Biochemist: The target is a bacterial DUF4242 domain-containing protein.

Target sequence: MGDKVKKMLSRYFIERNIKDIASMDGDGRKKTSCHSNNVLFEMQQEGKHIQWEYSYIAEDKTFCFYLSDSVDLIYEHSQRSGFPVDRVCEVFDSIDPTTSGDRL

Starting binder: SVEESLRDLERAAEELLEAFRRVPPEEVKEGHVAIGSQMQFQVMGIAAKFDLSRREARRLKRIYRDFLRRQDEIAEELA

Folding the sequences together gives this model.
């Protein structure tokens, strides 16, 4: 099937272990976000297809969702930003209470 | 002003989404990234130019989250 060429970006779930990240204050959150944005901007200027969607901060880790052409870009962002990648999974779909109502 | 910049961002987001709706199927990945990069760039510009109040920051976040949702919906429709 010639249509197996992927037409959409892949979505990745990323787990990052960062000790005491939940104790980071607002200034720390601003600086962390700014740093990530700067690295992503540079990568995008190089023609790389990567987009940060959002992240959640737990006690000693973050859970991040990115769109990207490949997992290689997730690791490149990690290398350039200094943010760790402890687990990465491609995610394909989502469910919630409303999914029980989907028309098939 | 912040207010003017946030309104300009909302307008830009609408324009980007409408442009994405017209992207041919073989260009969906490129179109997705192109509008996402533009939105990120504009968000970065506002965040760098202003020290946003809590209310202003919530509005910026809402604009960004709404854009992401609609971008994803369009990509799925085009795919």
């Amino acid at each position: 099937m010639g249509d197996k060429v992927k037409k959409m970006l892949s979505r990745y779930f990323i787990e990052r272990n960062i000790k005491d990240i939940a104790s980071m204050d607002g200034d720390g959150r601003k600086k962390t976000s700014c740093h990530s944005n700067n690295v992503l901007f540079e990568m995008q200027q190089e023609g790389k297809h990567i987009q940060w969607e959002y992240s959640y901060i737990a006690e000693d880790k973050t859970f991040c969702f990115y769109l990207s052409d490949s997992v290689d870009l997730i690791y490149e962002h990690s290398q350039r930003s200094g943010f760790p990648v402890d687990r990465v999974c491609e995610v394909f779909d989502s469910i919630d209470p409303t999914t029980s109502g989907d028309r098939l | 002003s912040v207010e003017e910049s946030l309104r300009d961002l909302e307008r830009a987001a609408e324009e980007l989404l409408e442009a994405f709706r017209r992207v041919p199927p073989e260009e969906v990945k490129e179109g997705h990234v192109a509008i996402g990069s533009q939105m990120q760039f504009q968000v970065m510009g506002i965040a760098a130019k202003f020290d946003l109040s809590r209310r202003e920051a919530r509005r910026l976040k809402r604009i960004y989250r709404d854009f992401l949702r609609r971008q994803d919906e369009i990509a799925e429709e085009l795919a």

Structural biologist: Every structure and binding outcome here is a computed prediction, not a measurement.

Biochemist: The first candidate is His32Arg, where the binder's histidine rests against target Leu9. What happens?

Structural biologist: It is expected to make little difference, so the starting design remains the running best. Arg32 reaches target Leu67 but lies near the target's positive Arg11, so packing and repulsion may cancel.

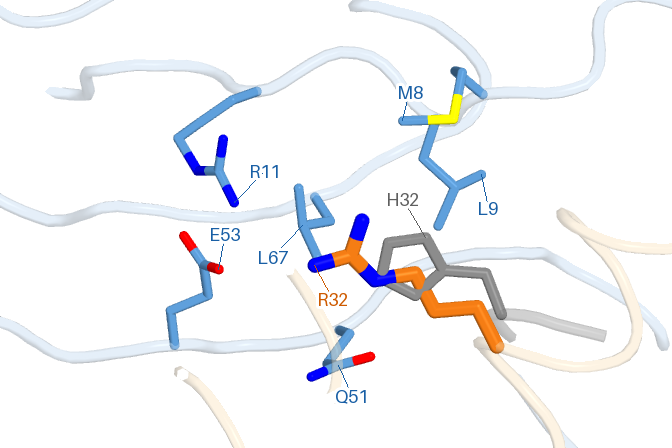
His32Arg, with the old side chain gray, the new one orange, and target residues including Leu9, Arg11 and Leu67 blue. Throughout, dashed lines are the polar contacts of just the one model drawn; a bond that most other predictions lack is treated as absent in the text.

Biochemist: What about Gln40Tyr with Leu68His? Binder Gln40 hydrogen-bonds to target Gln44 and the Asn37 backbone, while binder Leu68 touches target Glu53.

Structural biologist: The pair is expected to hurt badly. No reliable bound arrangement emerges, leaving no contacts to explain why.

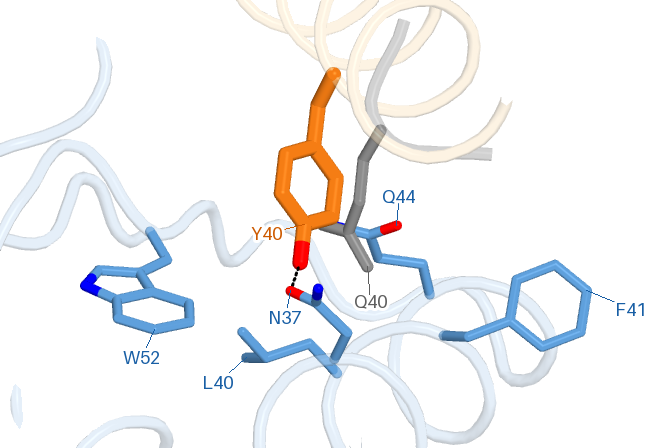
Gln40Tyr near target Asn37, Phe41 and Gln44.

Biochemist: And Lys29Arg, Arg65Lys and Glu76Gly? Binder Lys29 meets target Lys7 and Met8 and forms a salt bridge with Asp69. Binder Arg65 touches target Tyr54, and Glu76 grazes target Met8.

Structural biologist: Together they should hurt. Arg29 keeps the bridge and trades target Met8 for a hydrogen bond to His49, while Lys65 and Gly76 make no lasting contact. Lost packing may be the cost.

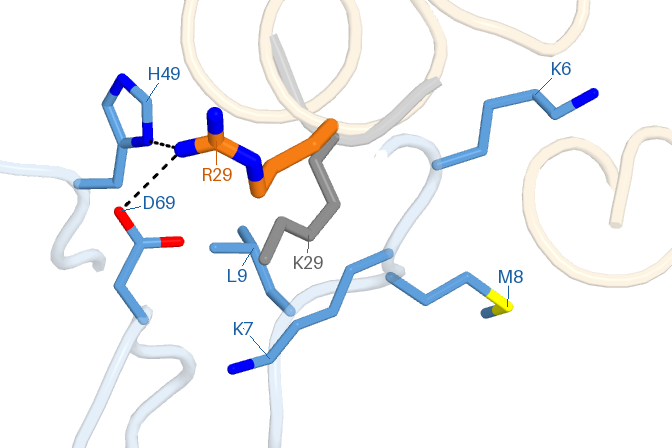
Lys29Arg beside target Lys7, Met8, His49 and Asp69.

Biochemist: Next come His32Arg, Val33Ile and Gln40Ser. The histidine touches target Leu9, the valine touches Leu9 and His49, and the glutamine bonds to Asn37 and Gln44.

Structural biologist: This candidate is expected to help, and becomes the running best. On the binder's second helix, Ile33 adds target Gln44, Ile50 and Gln51, Ser40 meets target Phe41, and Arg32 again reaches target Leu67. Isoleucine's extra carbon plausibly fills its site better, though its share cannot be separated.

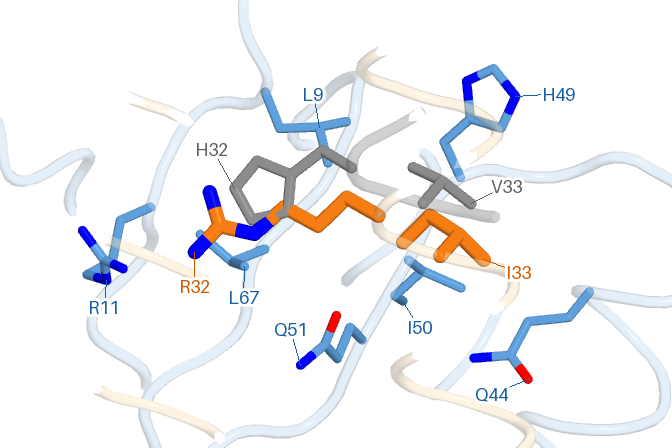
Val33Ile and His32Arg among target Leu9, Arg11, Gln44, His49, Ile50 and Leu67.

Biochemist: How about Phe41Gln with Glu56Asp? Binder Phe41 lies against the target's own Phe41, and binder Glu56 has no consistent partner.

Structural biologist: They should help, and both carry forward. Gln41 still touches target Phe41, and Asp56 stays unengaged. Elsewhere, target Lys7 gains packing from binder Val28 and a backbone hydrogen bond from binder Leu78. Contacts at the edited sites don't explain the gain.

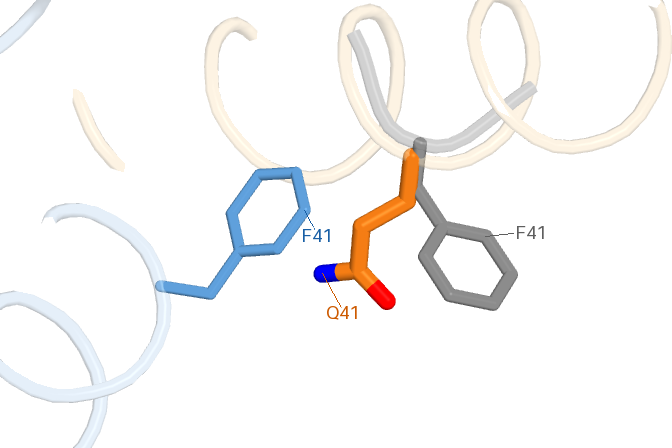
The binder's Phe41Gln beside target Phe41.

Biochemist: Take Lys29Ala with Asp72Val. Binder Lys29 now runs along target Lys6 through Leu9 and pairs with Asp69, while binder Asp72 pairs with target Arg11.

Structural biologist: This is expected to hurt severely. The binder cannot be placed with confidence, perhaps because two salt bridges vanish together.

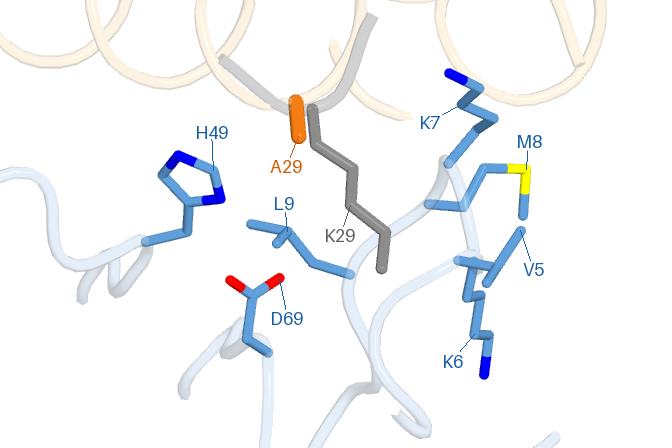
Lys29Ala with target Lys6, Lys7, Met8, Leu9 and Asp69.

Biochemist: And Asp72Phe alone, replacing that partner of target Arg11?

Structural biologist: It should also hurt greatly. Phe72 only brushes the arginine, and binder Val28, Tyr64 and Leu78 each lose contacts. A neutral ring apparently cannot replace the charge pair.

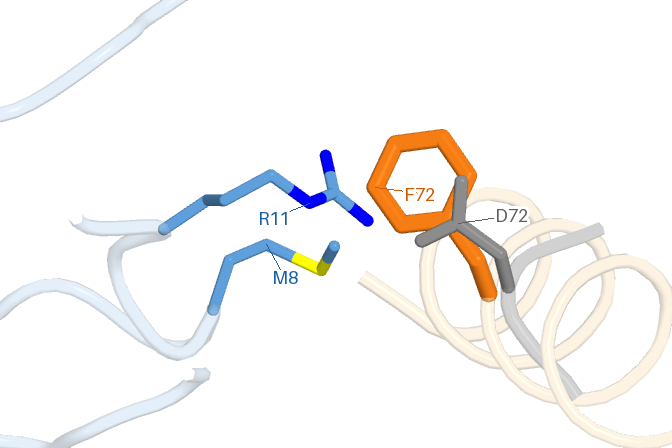
Asp72Phe near target Met8 and Arg11.

Biochemist: What does Tyr64Trp do? This tyrosine, on the binder's third helix, hydrogen-bonds to the target backbone at Trp52 and Glu53.

Structural biologist: The edit is expected to help and joins the running best. Trp64 keeps only the Glu53 bond, and binder Leu78 loses its bond to target Lys7. The larger ring may suit this strand, but the contacts don't show why.

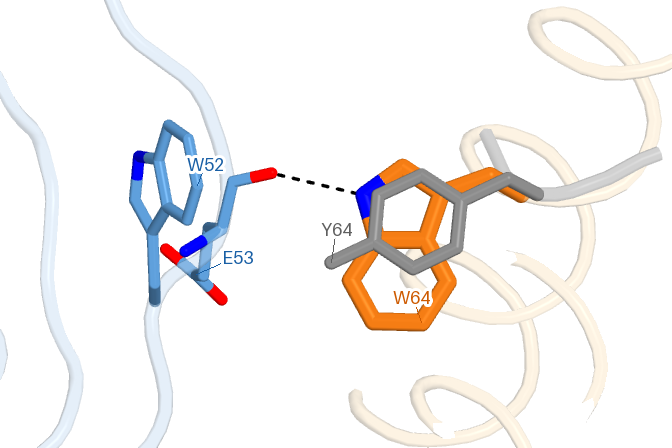
Tyr64Trp beside target Trp52 and Glu53.

Biochemist: Now Ile33Gln with Met44Gly? Binder Ile33 nestles among target Leu9, Gln44, His49 and Ile50, and binder Met44 covers target Asn37 and Phe41.

Structural biologist: Expect this to hurt a great deal. Gln33 keeps target His49 and bonds to the Ile50 backbone, but gives up the other packing, while Gly44 scarcely reaches target Asn37. Both edits remove nonpolar surface, so either could be responsible.

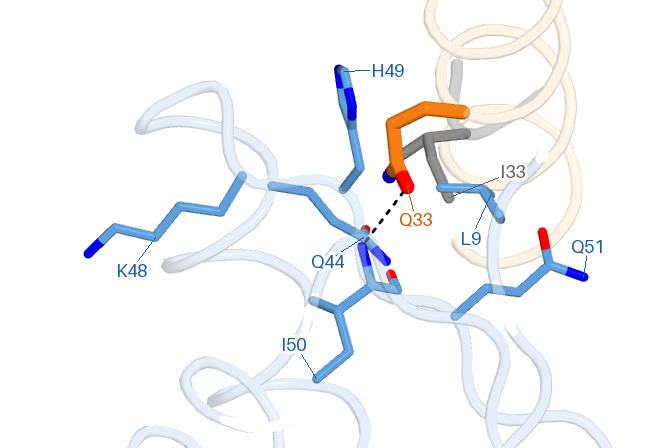
Ile33Gln among target Leu9, Gln44, His49 and Ile50.

Biochemist: Consider Glu18Ala, Trp64Tyr and Gln71Ser. Binder Glu18 has no regular target contact, Trp64 bonds to target Glu53's backbone, and Gln71 bonds to target Gln51.

Structural biologist: The combination should hurt. Ala18 stays uninvolved, Tyr64 regains the bond to target Trp52, and Ser71 loses target Gln51. Undoing the tryptophan probably costs something, and serine may be too short to reach.

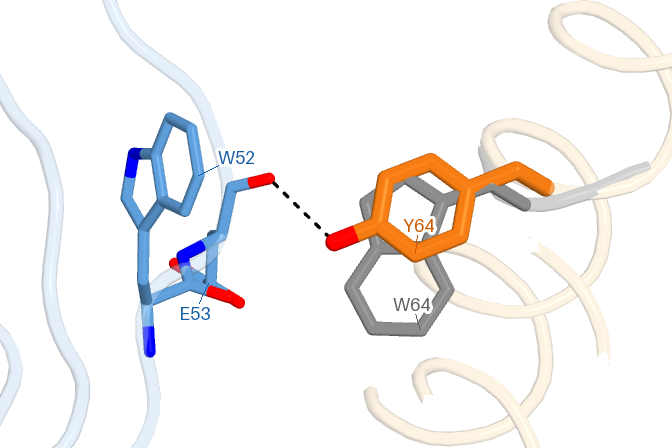
Trp64Tyr next to target Trp52 and Glu53.

Biochemist: What of Arg32Phe with Ser40Tyr? Binder Arg32 touches target Leu67 near Arg11, and binder Ser40 touches target Phe41.

Structural biologist: They are expected to hurt. Phe32 contacts target Met8, Leu9 and Leu67, and Tyr40 bonds to target Asn37 and meets Leu40 and Gln44. However, the binder shifts, and its Ile33 loses target Gln44 and Ile50. The rings may gain local contacts at the expense of overall fit.

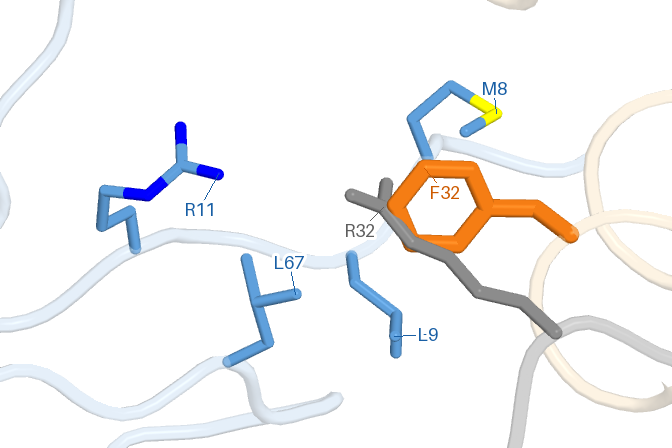
Arg32Phe with target Met8, Leu9, Arg11 and Leu67.

Biochemist: And Glu30Arg, where the binder's glutamate just grazes target His49?

Structural biologist: No real change is expected, and it isn't kept. Arginine also only grazes His49, so charge probably matters little here.

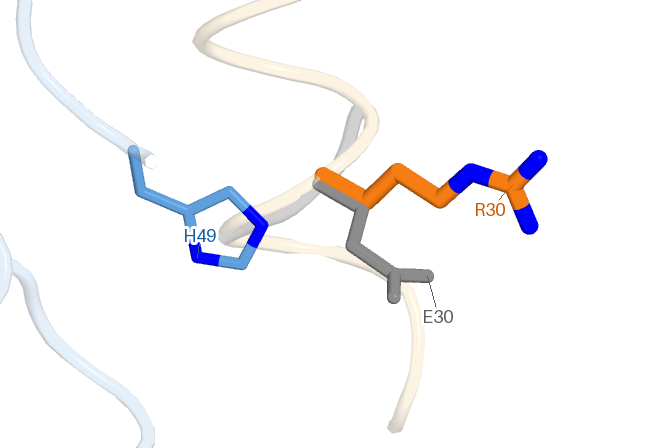
Glu30Arg near target His49.

Biochemist: Suppose Glu30Arg comes with Ile33Val and Trp64Tyr, changing the isoleucine among target Leu9, Gln44, His49 and Ile50, and the tryptophan bonded to target Glu53?

Structural biologist: That should hurt. Val33 loses target Leu9 and Ile50, while Tyr64 bonds to the target backbone at Trp52 and Glu53. Since Glu30Arg is neutral alone, the two reversals are the likely cause.

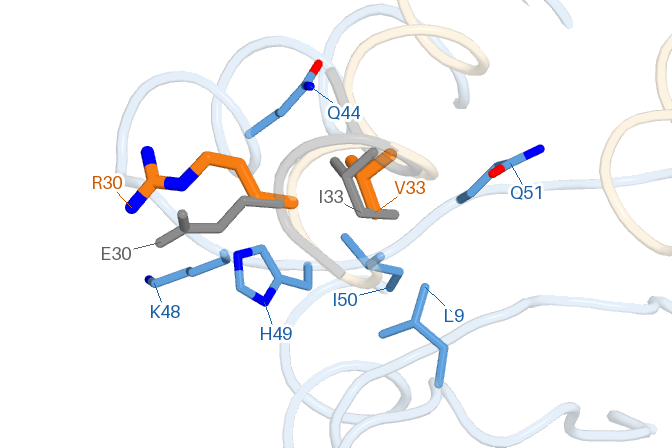
Ile33Val and Glu30Arg with target Leu9, Gln44, His49 and Ile50.

Biochemist: What about Ile33Asn alone, in that same cluster?

Structural biologist: It is expected to hurt sharply. Asn33 holds only target His49, through packing and a hydrogen bond, and binder Lys29, Ser37 and Ala79 lose contacts too. As asparagine is similar in size, this suggests the site needs isoleucine's nonpolar surface.

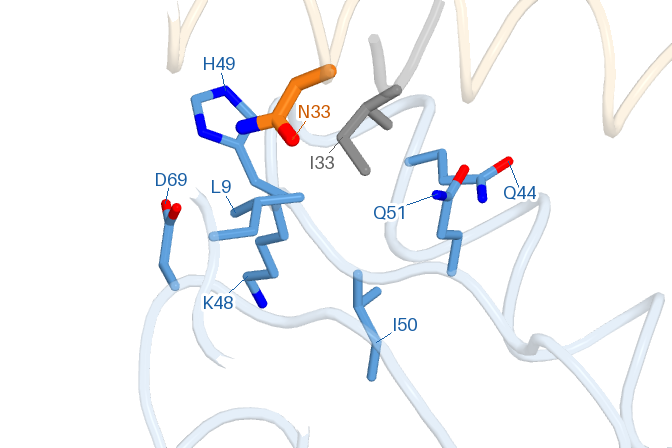
Ile33Asn amid target Leu9, Gln44, His49 and Ile50.

Biochemist: How do Trp64Tyr and Gln71Arg fare? The old residues bond to target Glu53 and Gln51, respectively.

Structural biologist: They should hurt heavily, and no dependable placement emerges. Other candidates dock with Tyr64, so suspicion falls on the long, charged Arg71, though it is never tried alone.

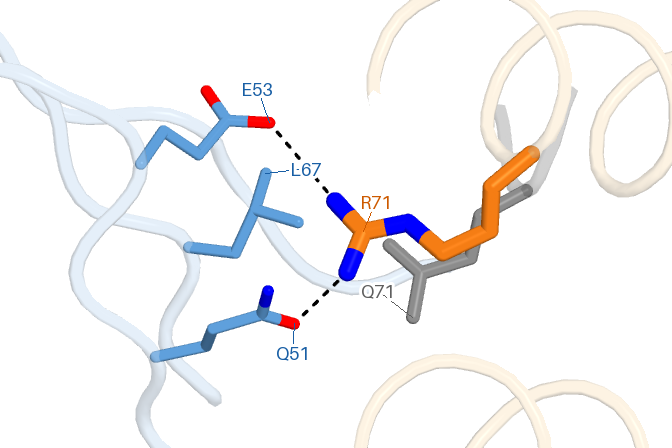
Gln71Arg near target Gln51, Glu53 and Leu67.

Biochemist: And Glu76Asp, where the binder's glutamate skims target Lys4 and Met8?

Structural biologist: Predicted binding is about the same, so the running best stands. Asp76 keeps the charge and still skims target Met8, which suggests a peripheral position.

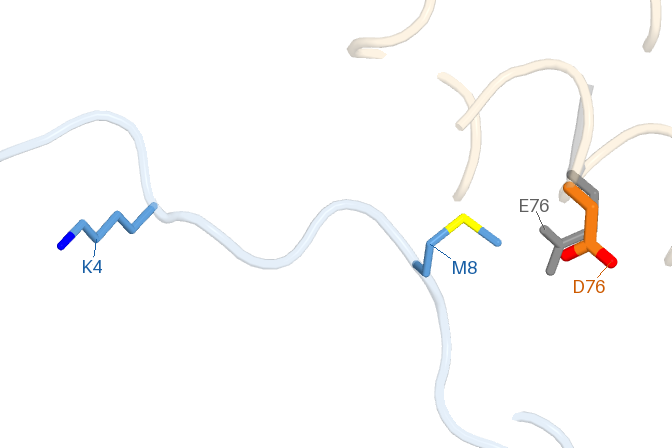
Glu76Asp beside target Lys4 and Met8.

Biochemist: What about Leu68Tyr with Ala75Val? Binder Leu68 leans on target Glu53, and Ala75 hardly reaches target Met8.

Structural biologist: This candidate is expected to hurt. Tyr68 adds target Tyr54 and Val75 settles against target Met8, but binder Gln71 loses its hydrogen bond and Asp72 approaches the target's negative Glu53. The added bulk may disturb its polar neighbours.

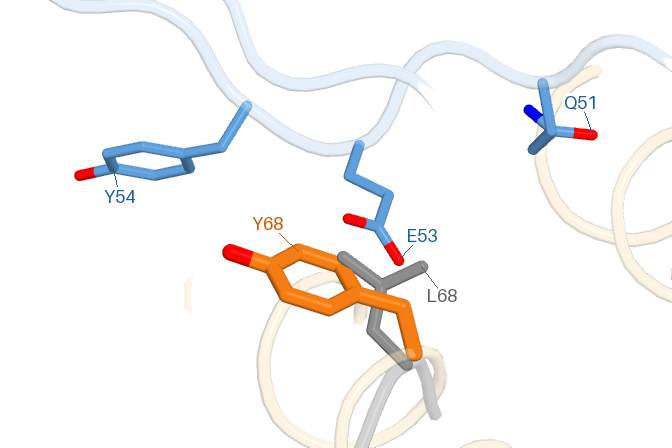
Leu68Tyr with target Gln51, Glu53 and Tyr54.

Biochemist: Which design comes out best overall?

Structural biologist: The one carrying His32Arg, Val33Ile, Gln40Ser, Phe41Gln, Glu56Asp and Tyr64Trp. It is predicted to bind far better than the start, with a confidently modelled interface.

Final binder: SVEESLRDLERAAEELLEAFRRVPPEEVKEGRIAIGSQMSQQVMGIAAKFDLSRRDARRLKRIWRDFLRRQDEIAEELA

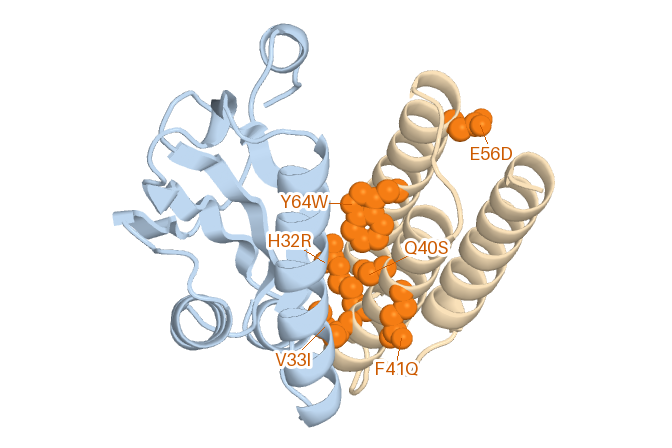
The whole final complex, with the target pale blue, the binder pale orange and side chains that differ from the start as orange spheres.

Biochemist: So what does this target want from a binder?

Structural biologist: The predictions favor nonpolar packing held in register by polar contacts from the second and third helices. Single edits give the clearest evidence: isoleucine at binder position 33 against target Leu9, Gln44, His49 and Ile50, tryptophan at 64 by target Glu53's backbone, and negatively charged aspartate at 72 facing target Arg11.

Combined edits more tentatively favor keeping binder Lys29 opposite target Asp69, Gln71 bonded to target Gln51, a small serine at 40, and the nonpolar Met44 and Leu68. The predictions argue against polar residues at 33, removing the salt bridges, and probably rings at 40 or 68. New contacts seem to bring little when they displace the ones already holding the helices in place.